A phenylalanine marks the helical surface considered here, offering a broad aromatic ring among aliphatic and charged neighbours. It belongs to the target, a PhoU domain-containing protein from Dehalococcoidia, and the binder set against it is a three-helix minibinder of 63 residues. The structures are computed, as are the binding outcomes drawn from them; nothing is measured.

Target sequence: MKKDIASMVSGSPLIRRVIDIFLAMINSDEYLYNEAWRVISTVPNIDKIPQYFYDKDIEVNNQEKEIRRLLFEHLSIRPRNDISGSLVLMSLVKDAERIGDYSKNIFEAGILYSGTIKDIAFYNKLVPIQKRIADNFPVLRKAFKNSEEKLALEILRNYVPIKRDCDTILTSLFKQEVSTNEAVVTAMLSRYFKRINSHISNIASGIVYPLNEIDFVSGDILE

Starting binder: MDLDDLLEDFKDRFSNTAIDDEESERLFDEFADAVRDFYNNGTPEAAKKFLDAFDKFLDHVKR

Here is the predicted structure of the unmutated complex.
């Protein structure tokens, strides 16, 4: 599968364009992810998502649409040789679009919480989770751009520990008395971090594993 | 190249990480039919059809 993408790139300016747009999508996702957290953590009295954030989310969605259009053009020229690589690229692009969506959901969760996120009981447990996920974006971009399996494997090794920490927060909510609004926002944030971590790991797996070895997120491959 | 092997590999990609339900099966079957048509004909119309079918499948299983 990774050979299929590399072969497509060397033979097609259209596929080089697709890869460039995909890397730009990852940059946009990093911005949306970090900006949502920064604002809900540090800006008092925020009551709506600002237009600049919506514009960036729209940009990610338009980038996905443009990639789909370019893959359509590519397959119209080279119909049988590049089906597999095109399907892999579309799957990873969907993961990148979902990261943008979940970043917007993080922003929405913080706005719906009628207090300061820094005052919730689980804030200090959420902070290191947020940072570990954030640190994956530059690594993912470098790993994908240079086809560096070692960097992709570093991301994949972080998948289970990050997922476990999110799940621990979720189960702890059943045993700790907090306000309803605090419990809801903590659960929403933990869920959205899990989803973003899964999508990042799925993109990283596209560098390392052939398509027929999709169980990379089960942890069996990483043990 | 064996298209059926490719399609089975793609189905397996989602068996452990996606909702395995009747809608997932239906959308995958529509995608599989569309890519078989594209493989046999290679027309722009067939390419659009299978990319659209695959996008619908991805929207469902990656939600």
């Amino acid at each position: 599968m990774k050979k299929d993408i590399a072969s497509m790139v060397s033979g097609s300016p259209l596929i080089r364009r697709v890869i460039d747009i995909f890397l730009a999508m990852i940059n946009s996702d990093e911005y949306l992810y970090n900006e949502a957290w920064r604002v809900i953590s540090t800006v008092p009295n925020i009551d709506k998502i600002p237009q600049y954030f919506y514009d960036k989310d729209i940009e990610v969605n338009n980038q996905e649409k443009e990639i789909r259009r370019l893959l359509f053009e590519h397959l119209s020229i080279r119909p049988r040789n590049d089906i597999s690589g095109s399907l892999v690229l579309m799957s990873l692009v969907k993961d990148a679009e979902r990261i943008g969506d979940y970043s917007k959901n993080i922003f929405e969760a913080g706005i719906l919480y009628s207090g300061t996120i820094k005052d919730i009981a689980f804030y200090n447990k959420l902070v290191p989770i947020q940072k570990r996920i954030a640190d994956n974006f530059p690594v993912l971009r470098k790993a994908f751009k240079n086809s560096e399996e070692k960097l992709a494997l570093e991301i994949l090794r972080n998948y289970v520990p990050i997922k476990r920490d999110c799940d621990t927060i979720l189960t702890s909510l059943f045993k700790q008395e907090v306000s309803t609004n605090e419990a809801v926002v903590t659960a929403m944030l933990s869920r959205y971090f899990k989803r973003i971590n899964s999508h990042i790991s799925n993109i990283a797996s596209g560098i390392v594993y052939p398509l027929n070895e999709i169980d990379f997120v089960s942890g069996d491959i990483l043990e | 190249m064996d298209l059926d092997d490719l399609l089975e590999d793609f189905k397996d990609r989602f068996s452990n990480t996606a909702i395995d339900d009747e809608e997932s099966e239906r959308l995958f079957d529509e995608f599989a039919d569309a890519v078989r048509d594209f493989y046999n004909n290679g027309t722009p119309e067939a390419a659009k059809k299978f990319l659209d079918a695959f996008d619908k499948f991805l929207d469902h299983v990656k939600r």

In the starting model, the binder's third helix runs from the target's Phe72 past Leu87 and Met90 to the charged Lys94, Asp95 and Arg98. The second helix meets the target's Arg80 and Ile83, and the first reaches its Ser84, Asn212 and Ile214. Each variant is made from, and compared with, the best design so far, called the parent sequence.

## Variant 1: the N-terminus

M1E in the binder produces predicted binding equivalent to that of the parent sequence. Neither methionine nor glutamate makes a lasting target contact from this terminal position, so the new charge has no evident partner. The mutation is not retained.

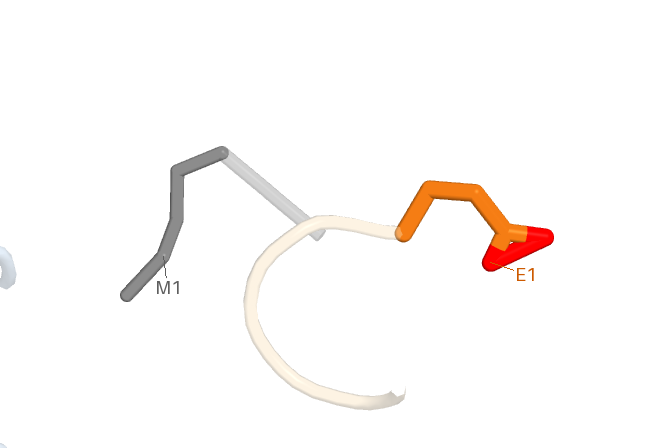
M1E, with the old binder overlaid on the new pose, old side chain gray and new orange; target residues, blue in these close-ups, are too distant to be drawn here. Throughout, dashed lines are the polar contacts of just the one model drawn; some don't hold up in repeat predictions, and the text doesn't count them.

## Variant 2: position 14

The predicted interface for F14W is likely as good as that of the parent sequence. Tryptophan, like phenylalanine, only grazes the target's Ser91 from the first helix. The binder's neighbouring Arg13 loses its contacts with the target's Ser91 and Ile214, at no apparent cost. Phenylalanine stays.

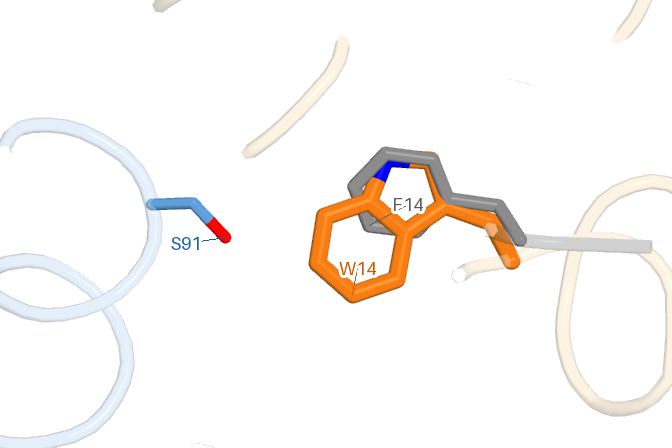
F14W beside the target's Ser91.

## Variant 3: position 13

With R13N, predicted binding goes up. Arginine hydrogen-bonds to the target's Ser91 and leans on Ile214; asparagine instead bonds to the backbone of Asn212 and Ile214 and rests against Asn212 and Glu213. A short amide is well suited to pairing with exposed backbone, which may explain the gain. The binder's Phe10 and Lys62 also reach the target's Phe216. This variant becomes the parent sequence.

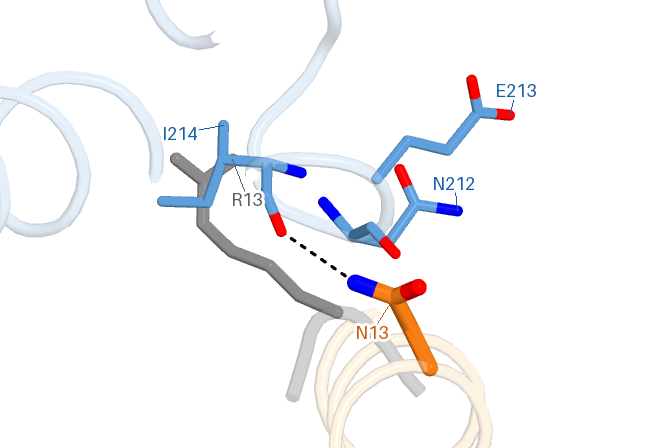
R13N with the target's Asn212, Glu213 and Ile214, the old binder overlaid on the new pose.

## Variant 4: positions 12 and 47

The D12R/A47L binder is expected to bind more strongly than the parent sequence. On the third helix, alanine touches only the target's Phe72, whereas leucine extends to Leu75 and Ser76 as well. Arg12 merely brushes the target's Asn212, where aspartate had no stable contact. Fuller burial of a hydrophobic patch is a plausible cause, although the mutations are not separated and the binder's Lys62 also gains a salt bridge to the target's Asp215. Both are carried forward.

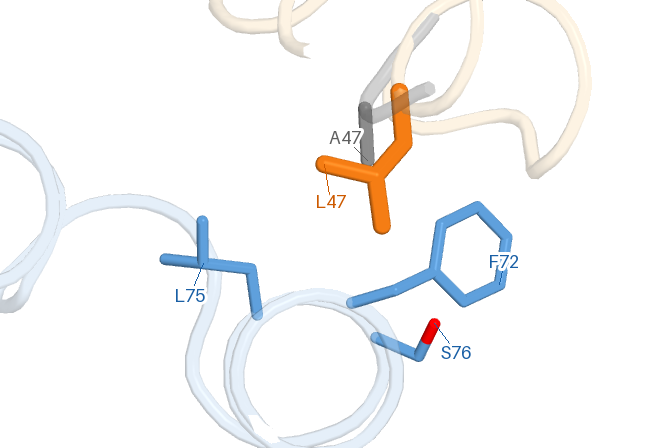
A47L against the target's Phe72, Leu75 and Ser76.

## Variant 5: positions 6 and 62

L6Y/K62L produces looser predicted binding than the parent sequence. Near the end of the third helix, lysine hydrogen-bonds to the target's Ser91 and forms salt bridges with Asp95 and Asp215. Leucine can do neither, though it still touches Lys94 and makes backbone hydrogen bonds. Tyr6 keeps the old contacts with the target's Ser84 and Leu211 and adds Leu87. The lost polar network is a likely cost, but the tyrosine may contribute. Neither is kept.

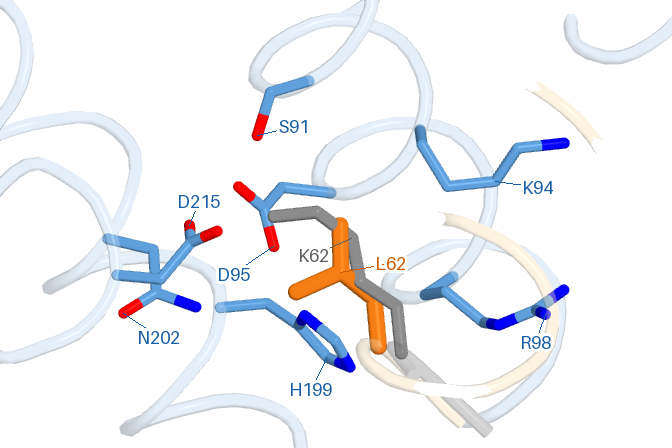
K62L among the target's Ser91, Lys94, Asp95, Arg98 and Asp215.

## Variant 6: position 16

For N16R, the modelled interface is about equal to that of the parent sequence. The position lies in the loop after the first helix, and neither asparagine nor the longer, charged arginine settles against the target in this background. The parent sequence is unchanged.

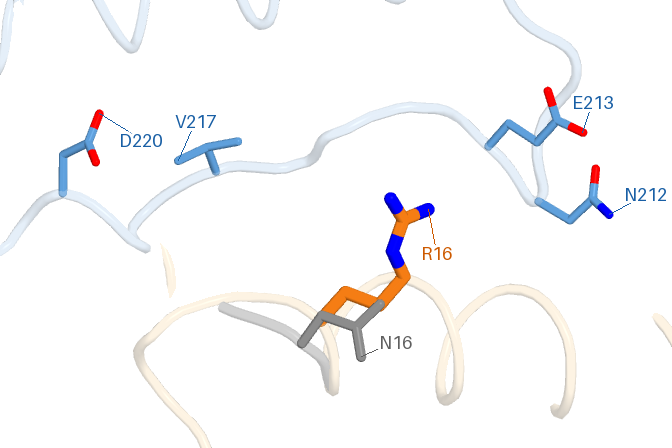
N16R near the target's Asn212, Glu213, Val217 and Asp220.

## Variant 7: positions 54 and 58

Predicted binding falls sharply with F54Q/L58I. Glutamine keeps the phenylalanine's contacts with the target's Leu87 and Met90 and adds a hydrogen bond to the Leu87 backbone, while isoleucine loses the leucine's contact with Met90. One new bond is probably poor compensation for putting an amide in a hydrophobic centre and thinning the packing beside it. The two effects cannot be apportioned, and both mutations are discarded.

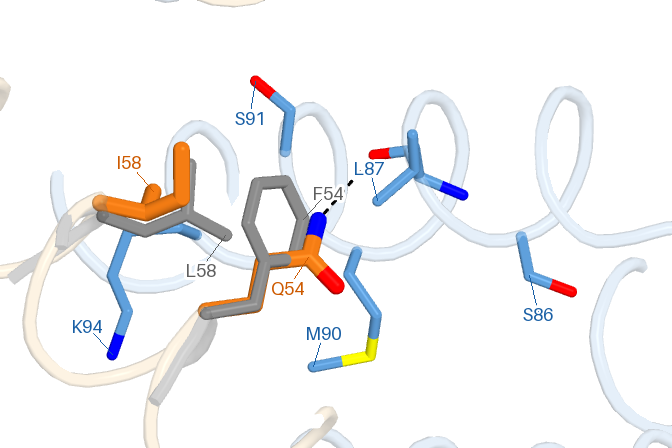
F54Q/L58I facing the target's Leu87, Met90, Ser91 and Lys94.

## Variant 8: positions 9, 13 and 16

D9F/N13Y/N16R is predicted to bind more strongly than the parent sequence. Phe9 covers the target's Val88, where aspartate touched Asn212. Tyr13 gives up the asparagine's backbone bond to the target's Ile214 and lies against Tyr209. Arg16 now meets the target's Val217 and forms a salt bridge with Asp220.

The first helix thus appears to trade polar contacts for a broader nonpolar surface. Since N16R alone was neutral, any benefit from it seems to depend on its new neighbours. All three mutations enter the parent sequence.

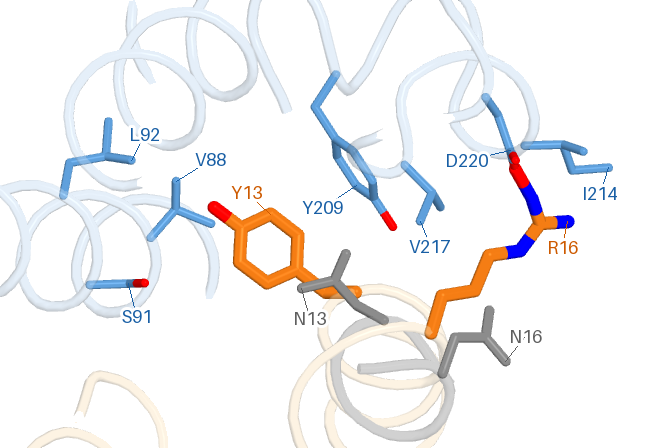
N13Y/N16R with target residues including Tyr209, Ile214, Val217 and Asp220.

## Variant 9: positions 39 and 58

Y39E/L58I gives looser computed binding than the parent sequence. On the second helix, tyrosine rests on the target's Arg80 and Ile83 and makes a backbone hydrogen bond with Arg80. Glutamate holds none of these, despite a charge that might attract arginine. Ile58 here preserves the leucine's contacts with the target's Met90, Ser91 and Lys94, so suspicion falls mainly on position 39. The pair is dropped.

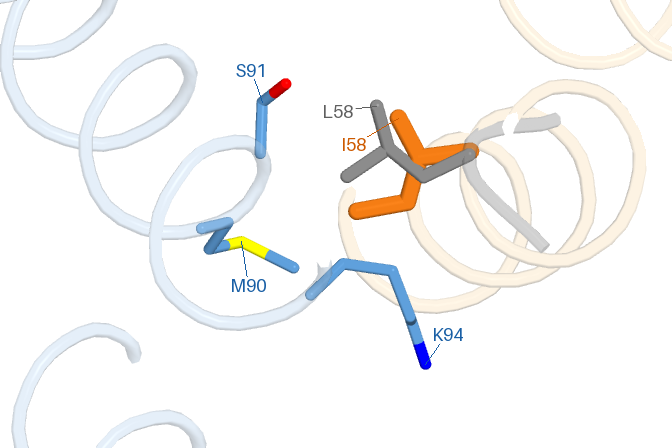
L58I against the target's Met90, Ser91 and Lys94.

## Variant 10: positions 31, 47 and 58

The predicted interface for F31L/L47F/L58F is much worse than that of the parent sequence, and the binder shifts on the target. Leu31 no longer reaches the target's Leu87, Phe47 retains Phe72 but loses Leu75 and Ser76, and Phe58 exchanges Met90 for Arg98. All remain hydrophobic, which suggests that shape matters as well as polarity. None is retained.

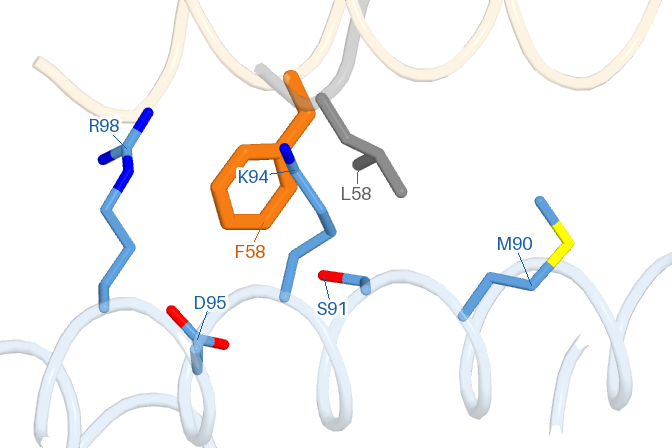
L58F with the target's Met90, Ser91, Lys94, Asp95 and Arg98.

## Variant 11: position 39

With Y39S, predicted binding goes down. Serine, like glutamate before it, loses the packing on the target's Arg80 and Ile83 along with the backbone hydrogen bond. This single mutation shows that the tyrosine matters in the model, probably because its ring covers the nonpolar stem of the arginine and the adjacent isoleucine. Tyrosine stays.

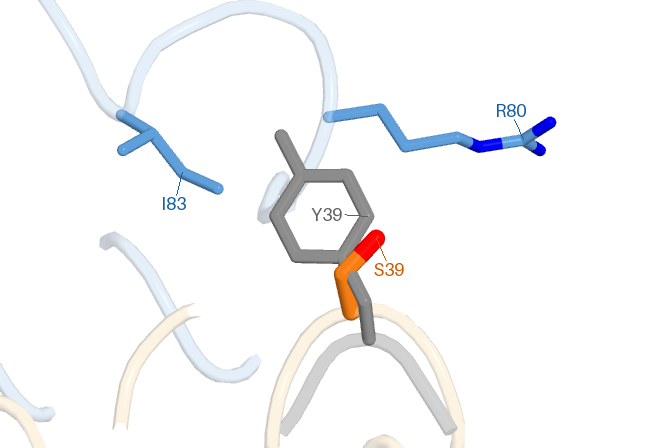
Y39S near the target's Arg80 and Ile83.

## Variant 12: position 47

The L47F binder is expected to bind far more weakly than the parent sequence. Phenylalanine touches the same target residues as leucine, Phe72, Leu75 and Ser76, so the local contacts do not explain the loss. Farther away, the binder's Asp55 loses its salt bridge to the target's Lys94, and its Arg16 leaves Val217. The rigid ring may be too bulky to let the helix seat properly. Leucine is kept.

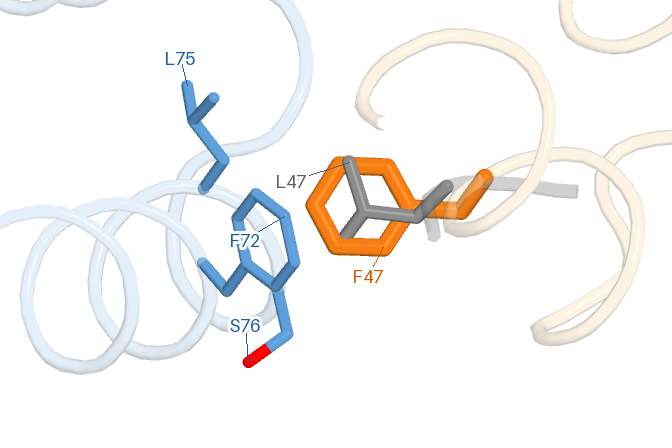
L47F against the target's Phe72, Leu75 and Ser76.

## Variant 13: positions 12, 48 and 58

R12E/K48Q/L58G produces much looser predicted binding, with a displaced pose. Glu12 only skims the target's Ile214, and Gln48 touches Phe72 as lysine did. Gly58 abandons the target's Met90 and Ser91 and scarcely reaches Lys94. Glycine both leaves a gap and tends to destabilize helices, making it the likeliest cause, though it is not tested alone. The parent sequence stands.

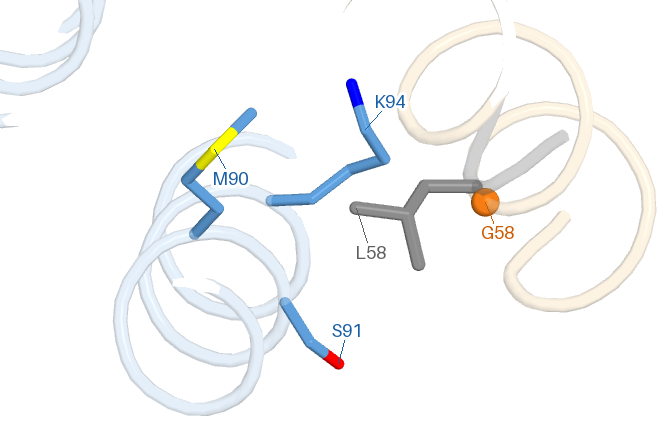
L58G opposite the target's Met90, Ser91 and Lys94.

## Variant 14: positions 6 and 51

For L6F/L51E, the modelled interface is far poorer than that of the parent sequence, and the pose again moves. Phe6 leaves the target's Ile83, keeps Ser84, and reaches Leu87, Val88 and the target's own Met1. Glu51 still adjoins the target's Phe72, but places a carboxylate where leucine offered a nonpolar surface. Shielding that charge from water may be costly. Neither mutation is kept.

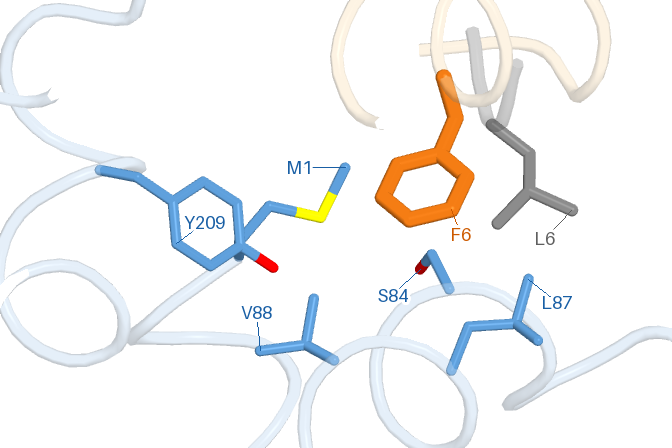
L6F with the target's Met1, Ser84, Leu87, Val88 and Tyr209, the old binder overlaid on the new pose.

## Variant 15: position 9

Predicted binding holds level with F9Y. The ring contacts the target's Ile214 in place of Val88, exchanging one aliphatic partner for another, and the hydroxyl makes no hydrogen bond to the target. Either aromatic residue seems acceptable here, and phenylalanine remains.

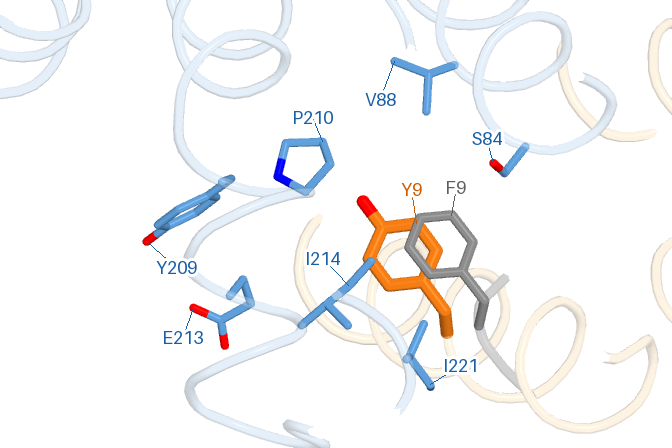
F9Y among target residues including Val88, Tyr209 and Ile214.

## Variant 16: positions 1 and 47

M1S/L47V is expected to bind about as strongly as the parent sequence. Ser1 loses the methionine's contact with the target's Ser84. Val47 gives up the target's Ser76 but holds Phe72 and Leu75, while the binder's Pro44 and Phe50 move onto that same pair. A smaller aliphatic residue thus appears tolerable where phenylalanine was not. The mutations are not carried forward.

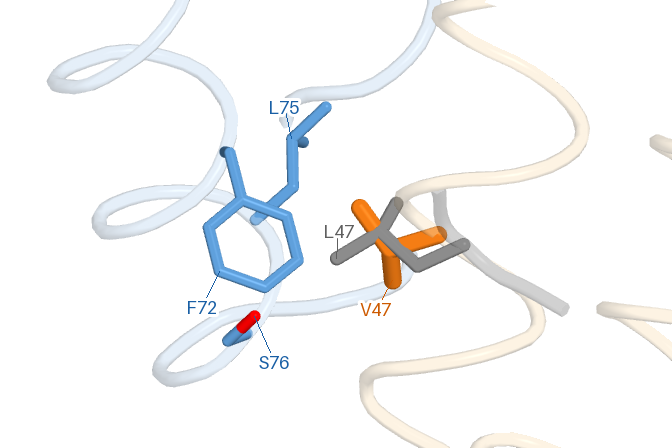
L47V against the target's Phe72, Leu75 and Ser76.

## Variant 17: positions 38 and 54

F38M/F54Y results in looser predicted binding than the parent sequence, with a shifted pose. Met38 keeps the target's Ile83 but trades Pro79 for Leu75 and Leu87. Tyr54 leaves the target's Leu87 and Met90 for Ser91 and Lys94, hydrogen-bonding to the Ser91 backbone. As with glutamine, a polar group at position 54 finds a bond yet accompanies a loss, although neither mutation is isolated. Both phenylalanines stay.

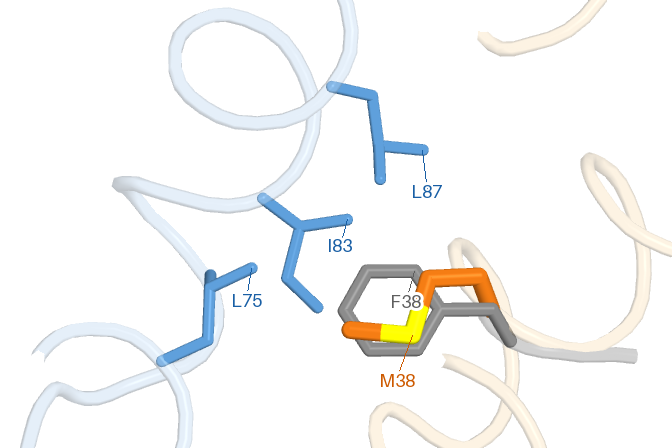
F38M with the target's Leu75, Ile83 and Leu87, the old binder overlaid on the new pose.

## Variant 18: position 6

The predicted interface for L6F is likely worse than that of the parent sequence. Phenylalanine exchanges the target's Ile83 for Leu87, and the binder's Met1 and Phe10 both lose the target's Ser84. A ring may crowd this end of the helix, consistent with the earlier L6Y variant. The loss is milder than with L6F/L51E, implying an additional cost from Glu51. Leucine is retained.

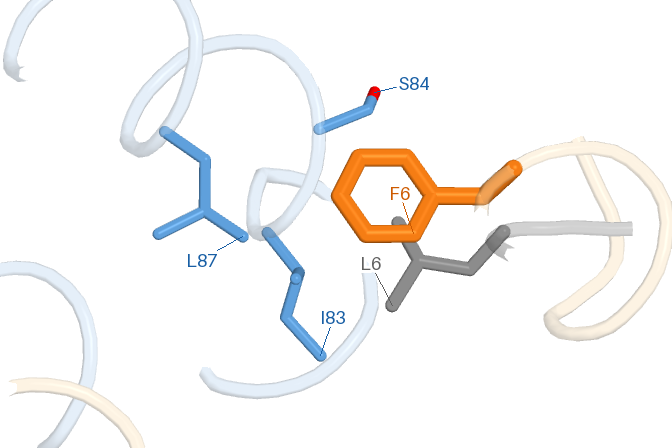
L6F beside the target's Ile83, Ser84 and Leu87.

## What the target asks of a binder

The best design overall is variant 8, which differs from the start by D9F/D12R/R13Y/N16R/A47L. Its predicted binding is far better than that of the starting design, and its interface is modelled with confidence.

Final binder: MDLDDLLEFFKRYFSRTAIDDEESERLFDEFADAVRDFYNNGTPEALKKFLDAFDKFLDHVKR

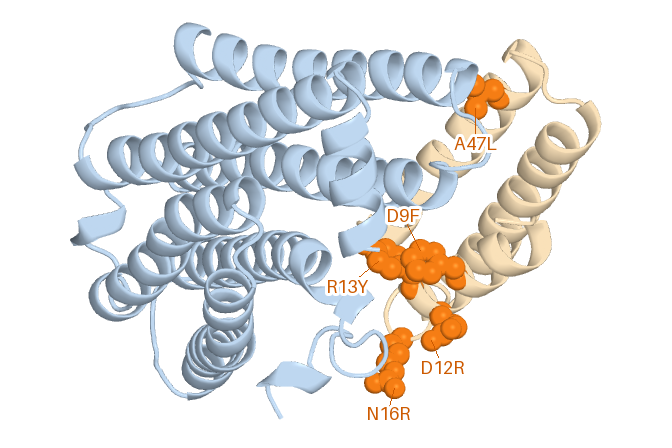
The final complex, with the target pale blue, the binder pale orange and the side chains that differ from the start as orange spheres.

The predictions favor a closely fitted hydrophobic core. Binder positions 47 and 51 meet the target's Phe72 patch, with leucine or valine at 47 and leucine at 51. The binder's Phe10, Phe31, Phe50 and Phe54 surround the target's Leu87, and its Leu58 adjoins Met90. Around the target's Arg80 and Ile83, the models prefer Tyr39 and Leu6 in the binder, with Phe38 alongside. Aromatic residues at binder positions 9 and 13 extend the interface toward the target's Val88 and Tyr209, though their support comes from a combined variant.

At the margins, the favored design matches charges: the binder's Asp52, Asp55 and Asp59 face the target's Arg68, Lys94 and Arg98, its Lys62 pairs with Asp95, and its Arg16 with Asp220. Binder positions 1 and 14 appear tolerant of the changes tried.

The clearest predicted penalties come from phenylalanine at binder position 47 or 6 and from losing the ring at 39. Combined variants also argue against polar groups at 51 and 54, glycine or phenylalanine at 58, and removing the charge at 62.